# Side-chain substitutions in a minibinder against a Nudix hydrolase domain

A binder at this site must reconcile two kinds of chemistry. Acidic target residues (E41, E53, E56, E57, E105) are interspersed with basic ones such as R52, while other parts of the surface present aromatic and aliphatic groups (F75, W77, P30, I32, L124). The target is a Nudix hydrolase domain-containing protein from the Patescibacteria group, possibly a single domain of it. All structures and binding outcomes here come from computation, and none has been measured.

Target sequence: MKPVKNIEIILRAIIVNSDKILLCVSNDQPPIHYLPGGHLEYGETLEECLKREIKEEVGAVVKTSRFMETFENFFKWRGENHHEINLLYEVTLKTVNPEKIKCQESHISITWLAVSAIPKSRLLPASIHQYLIKYFNH

Starting 70-residue minibinder: QRIDEANLSPAERQRLRQRRERAREYRLRLLQQAVDDNRDDPAIAAFLAQLPGGPTAEDYQRAYEILARQ

Substitutions are always in the binder. Each mutant is compared with the working design, the best so far, which changes only when a mutant is adopted.

## R22E+E25D+L30R+L31T

In binder helix 1, R22 contacts target H39, E25 grazes W77 and R78, L30 rests against I32, Y34, L124 and P125, and L31 meets D28 and I32. Predicted affinity falls, and no reliable complex emerges. Placing a charge in the nonpolar surroundings of position 30 is one plausible cause.

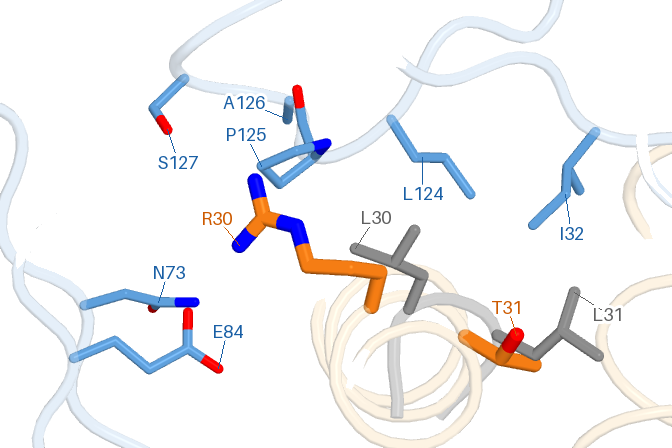
L30R and L31T overlaid on the earlier pose near target I32, L124 and P125, with old side chains gray, new ones orange and target residues blue. Only one of the repeated predictions is pictured each time, with dashes for its possible hydrogen bonds; a bond that most other predictions lack is treated as absent in the text.

## R2P

R2, in the binder's N-terminal loop, makes a backbone hydrogen bond to target Q104. Proline is predicted to be tolerated. It only brushes Q104, and the bond from binder Q1 also disappears, suggesting that these bonds contribute little.

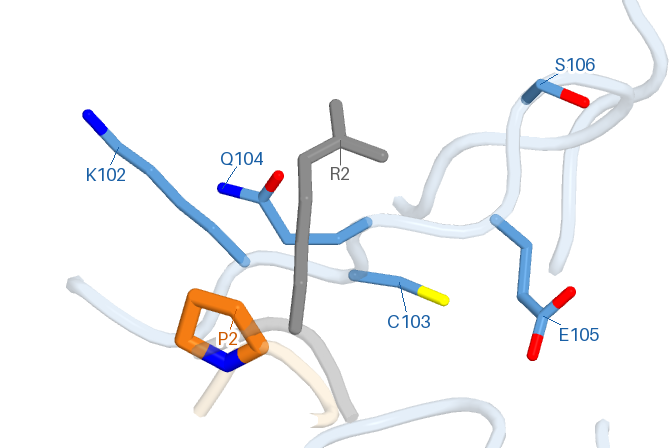
R2P beside target C103, Q104 and E105.

## L28A

Binder L28, in helix 1, lies against target W77. Predicted affinity is essentially unchanged. Alanine still reaches the indole, so the longer side chain appears unnecessary.

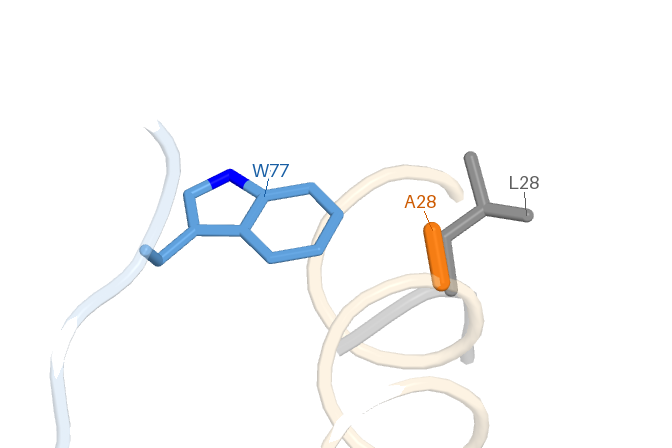
L28A beside target W77.

## E25I+L28H+A34T+Y64F

Binder E25 and L28 adjoin target W77, A34 touches L124, and Y64 in helix 3 contacts P30 and I32. The combination is predicted to weaken binding. I25 and H28 both contact W77, but T34 scarcely reaches L124, and F64 trades I32 for L124. Threonine's branched side chain may fit poorly, although no substitution is isolated.

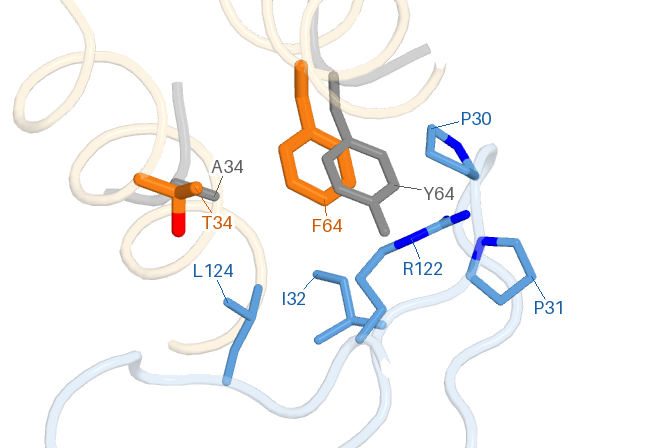
Y64F and A34T near target P30, I32 and L124.

## L30Y+Q32V

Binder L30 occupies the patch around target Y34 and L124, while Q32 contacts W77 and hydrogen-bonds to the K76 backbone. This mutant is less likely to bind, by the model, and its placement is uncertain. Tyrosine may be too bulky, and valine's side chain cannot hydrogen-bond.

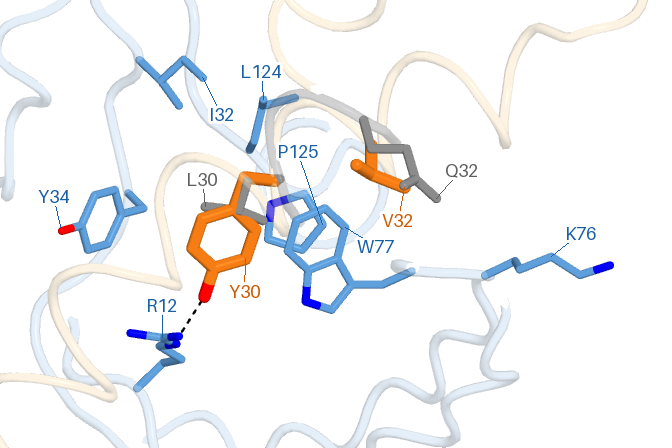
L30Y and Q32V near target Y34, K76, W77 and L124.

## R29I+Q32R

Binder R29 forms salt bridges with target E8 and E84 and lies against F75 and W77; Q32 bonds to the K76 backbone. Predicted affinity holds steady. I29 keeps the aromatic contacts, and R32 keeps the bond while adding F75. The salt bridges appear dispensable, unless R32 compensates.

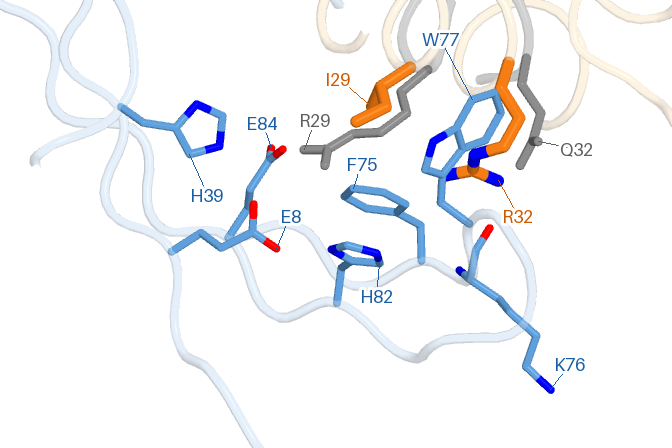
R29I and Q32R near target E8, F75, K76, W77 and E84.

## A23R

Binder A23, in helix 1, has no persistent target contact. Arginine is expected to enhance affinity, and the mutant becomes the working design. R23 forms salt bridges with target E53, E56 and E105 and touches E57. Its long cationic side chain apparently gains more from these carboxylates than it loses by approaching R52.

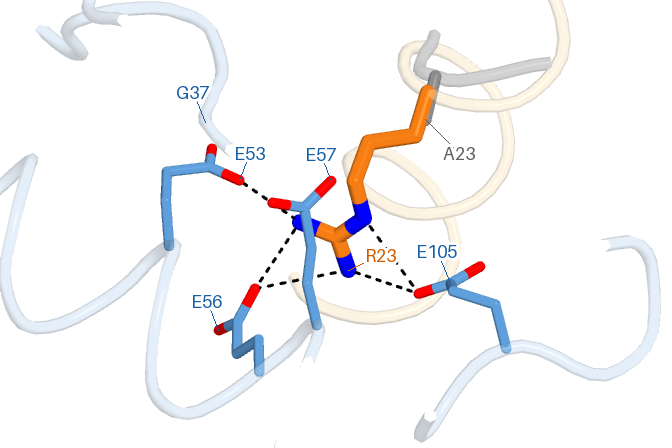
A23R among target E53, E56, E57 and E105.

## D4S+Y26R+R27Q+R29Q

Binder D4 makes no lasting contact, Y26 touches target I10, R12 and Y34, R27 meets S26 and pairs with D28, and R29 pairs with E8 and E84. Predicted affinity falls sharply, leaving no dependable pose. Repulsion between R26 and target R12, or loss of the D28 salt bridge, could contribute.

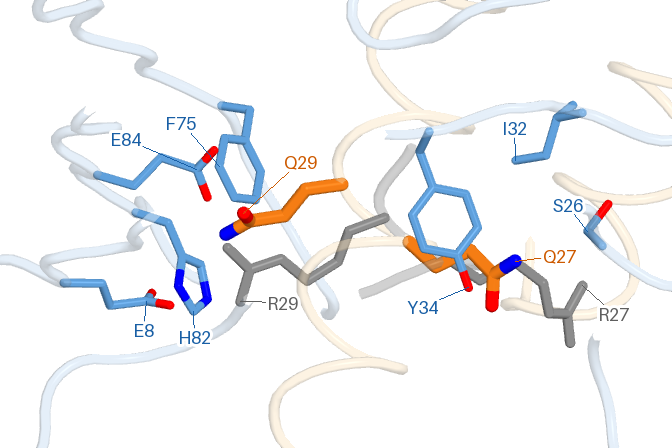
R27Q and R29Q overlaid on the earlier pose near target E8, S26, Y34 and E84.

## A57V

Binder A57, in helix 3, makes no steady contact with the target. Valine leaves predicted binding about the same. It reaches target W77, but contacts lost at binder positions 26, 30 and 64 may offset this.

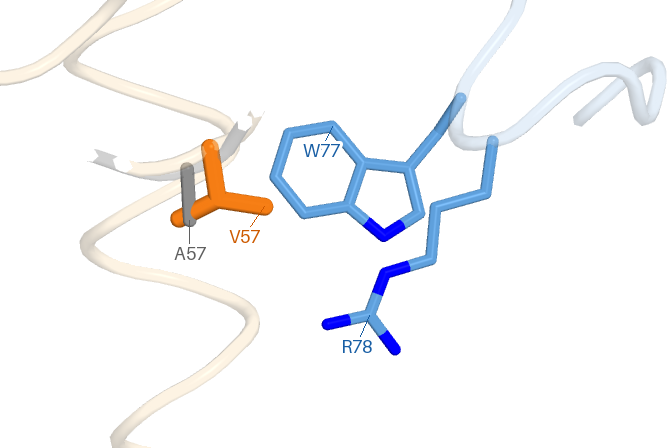
A57V beside target W77 and R78.

## R24H

Binder R24, in helix 1, touches target H107. The substitution is predicted to be neutral. Histidine makes no stable contact, implying that this one matters little.

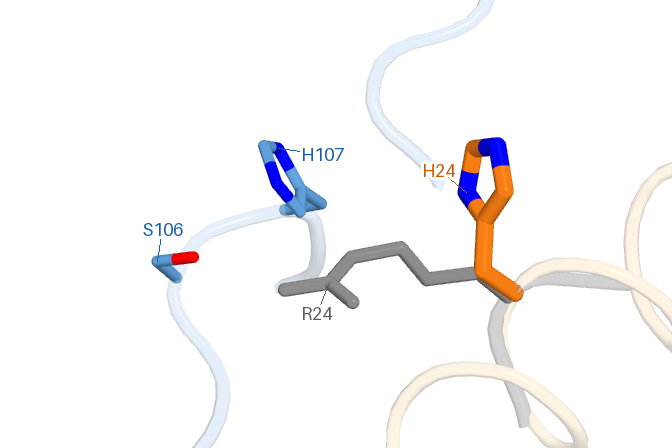
R24H near target S106 and H107.

## R29Q+A68L

Binder R29 spans target E8, E84, F75 and W77, and A68 in helix 3 touches P30. The pair is predicted to strengthen binding and is adopted. Q29 retains the aromatic contacts without salt bridges, L68 meets target R122, and binder Y26 gains a hydrogen bond to R12. Leucine's added surface may help, although credit cannot be divided. R29Q alone seems unlikely to explain the earlier loss with D4S+Y26R+R27Q+R29Q.

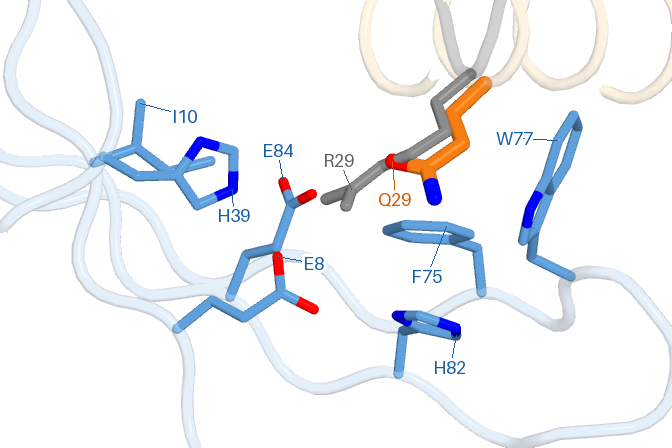
R29Q near target E8, F75, W77 and E84.

## R2P+E65A

Binder R2 now touches target S106, and E65 in helix 3 contacts P30. No appreciable change in affinity is predicted. P2 only skims Q104, while A65 preserves the P30 contact, which seems not to need a carboxylate.

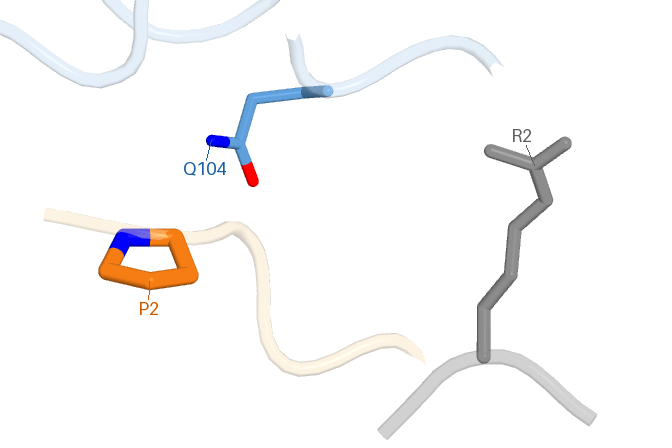
R2P near target Q104, with the old binder overlaid on the new pose.

## Q18A+Y26T+A57V+E65A

Binder Q18 and A57 lack steady contacts, Y26 touches target I10 and H39 and hydrogen-bonds to R12, and E65 adjoins P30. Predicted affinity rises, and all four substitutions are carried forward. A18 remains off the interface, T26 keeps only H39, V57 reaches W77, and A65 and L68 contact P30. A57V and E65A appeared in neutral mutants earlier, so the gain may involve Q18A, Y26T or the combination; the contacts do not settle it.

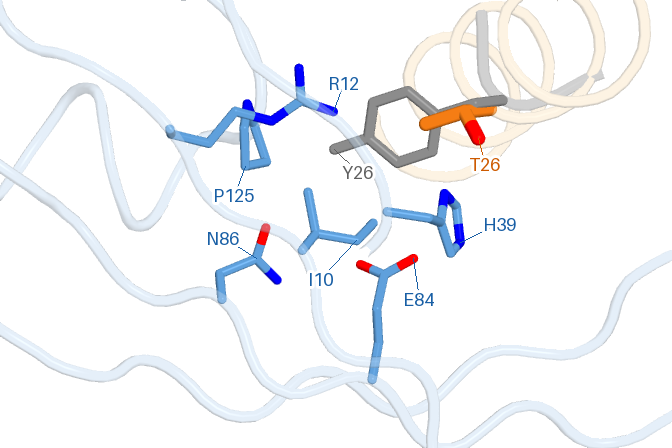
Y26T near target I10, R12 and H39.

## R19A

Binder R19, in helix 1, forms salt bridges with target E41 and E56, close to R52. Alanine is predicted to be severely damaging. It holds no target contact, and the binder shifts position, suggesting that R19 anchors the helix at the acidic patch.

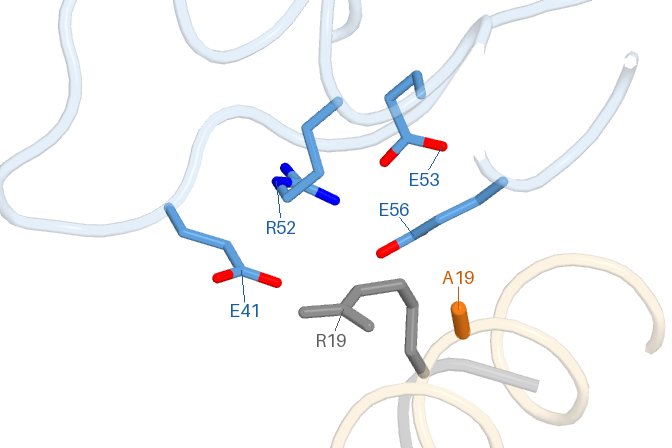
R19A near target E41, R52, E53 and E56.

## R2P+L31V

Binder R2 now contacts target C103, and L31 touches I32. By the model, this mutant is about as likely to bind as the working design. P2 grazes Q104 and V31 retains I32, so a smaller aliphatic group appears sufficient at position 31.

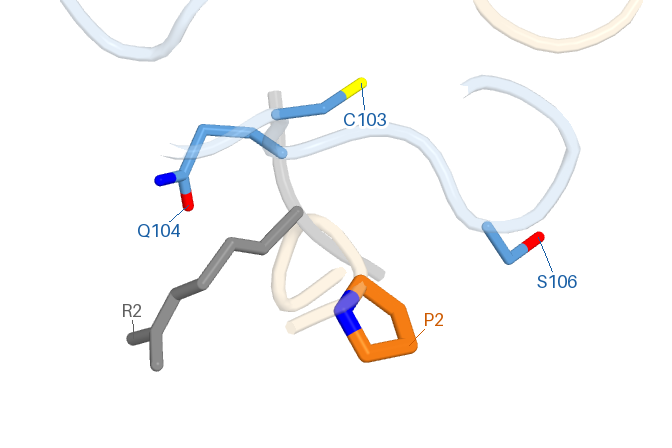
R2P near target C103, Q104 and S106.

## Q14A

Binder Q14, in helix 1, lacks any regular target contact. Predicted affinity stays level. Alanine is likewise uninvolved, consistent with a position outside the interface.

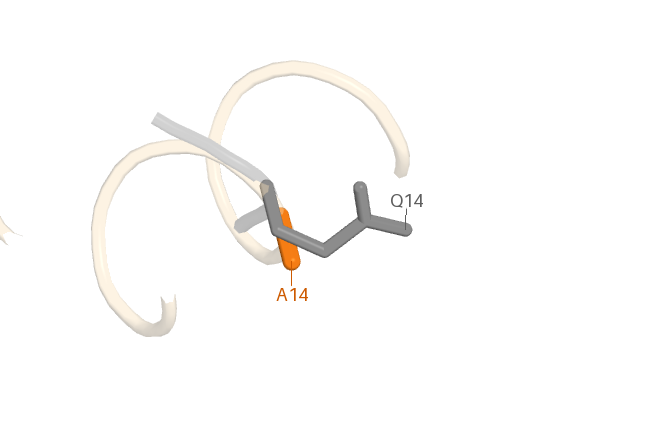
Q14A, with no target residue close enough to draw.

## G54P

G54 lies in a binder loop, clear of the target. Proline is predicted to be tolerated. It adds no contact, and any stiffening of the loop brings no evident benefit.

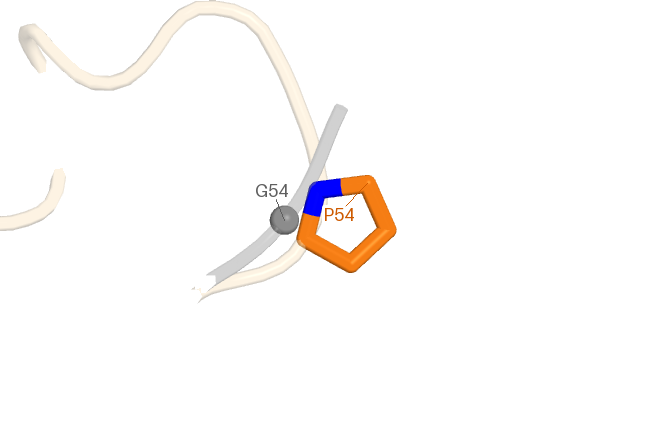
G54P, with no target residue within drawing range.

## D37L

Binder D37, in helix 1, only brushes target A126. Leucine is expected to make little difference to affinity. Its contact is equally marginal, probably burying little extra surface.

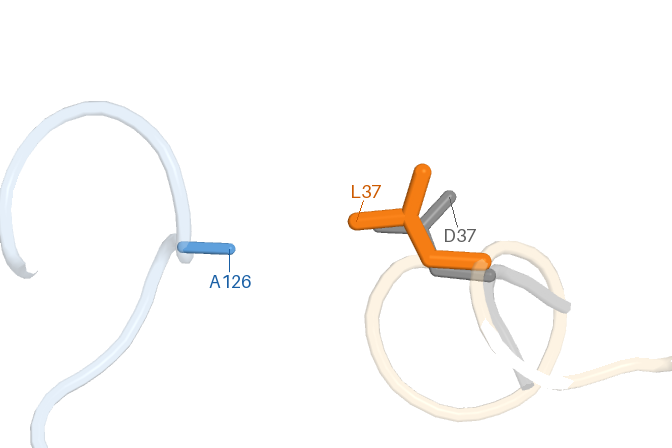
D37L beside target A126.

## The resulting design

The best design is Q18A+A23R+Y26T+R29Q+A57V+E65A+A68L. It is predicted to bind far better than the starting design, with a confidently modelled interface.

Final sequence: QRIDEANLSPAERQRLRARRERRRETRLQLLQQAVDDNRDDPAIAAFLAQLPGGPTVEDYQRAYAILLRQ

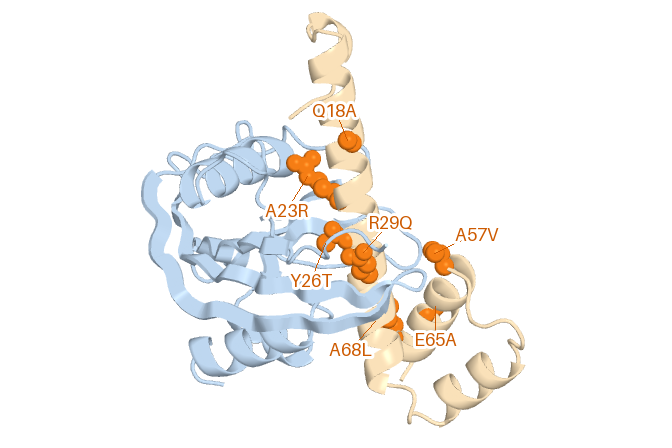
The final complex, with the target pale blue, the binder pale orange and side chains that differ from the start as orange spheres.

## What this target asks of a binder

The predictions favor long cationic side chains facing the acidic patch: binder R19 toward target E41 and E56, and R23 toward E53, E56, E57 and E105. Single substitutions support both, and truncating R19 is the clearest thing to avoid.

Further along helix 1, the predictions favor retaining binder L30 against target Y34, L124 and P125, A34 against L124, and R27 paired with D28. This evidence is weaker, because each was changed only alongside other residues. Arginine or tyrosine at position 30, and arginine at 26, occur only in mutants with lower predicted affinity.

Against target F75 and W77, binder position 29 need not be charged, and glutamine or arginine at 32 preserves the hydrogen bond to K76. In helix 3, the favored design presents largely nonpolar surface, with V57 on target W77 and Y64, A65 and L68 around P30. Binder positions 2, 14, 24, 28, 37 and 54 accept the replacements tried with little predicted effect.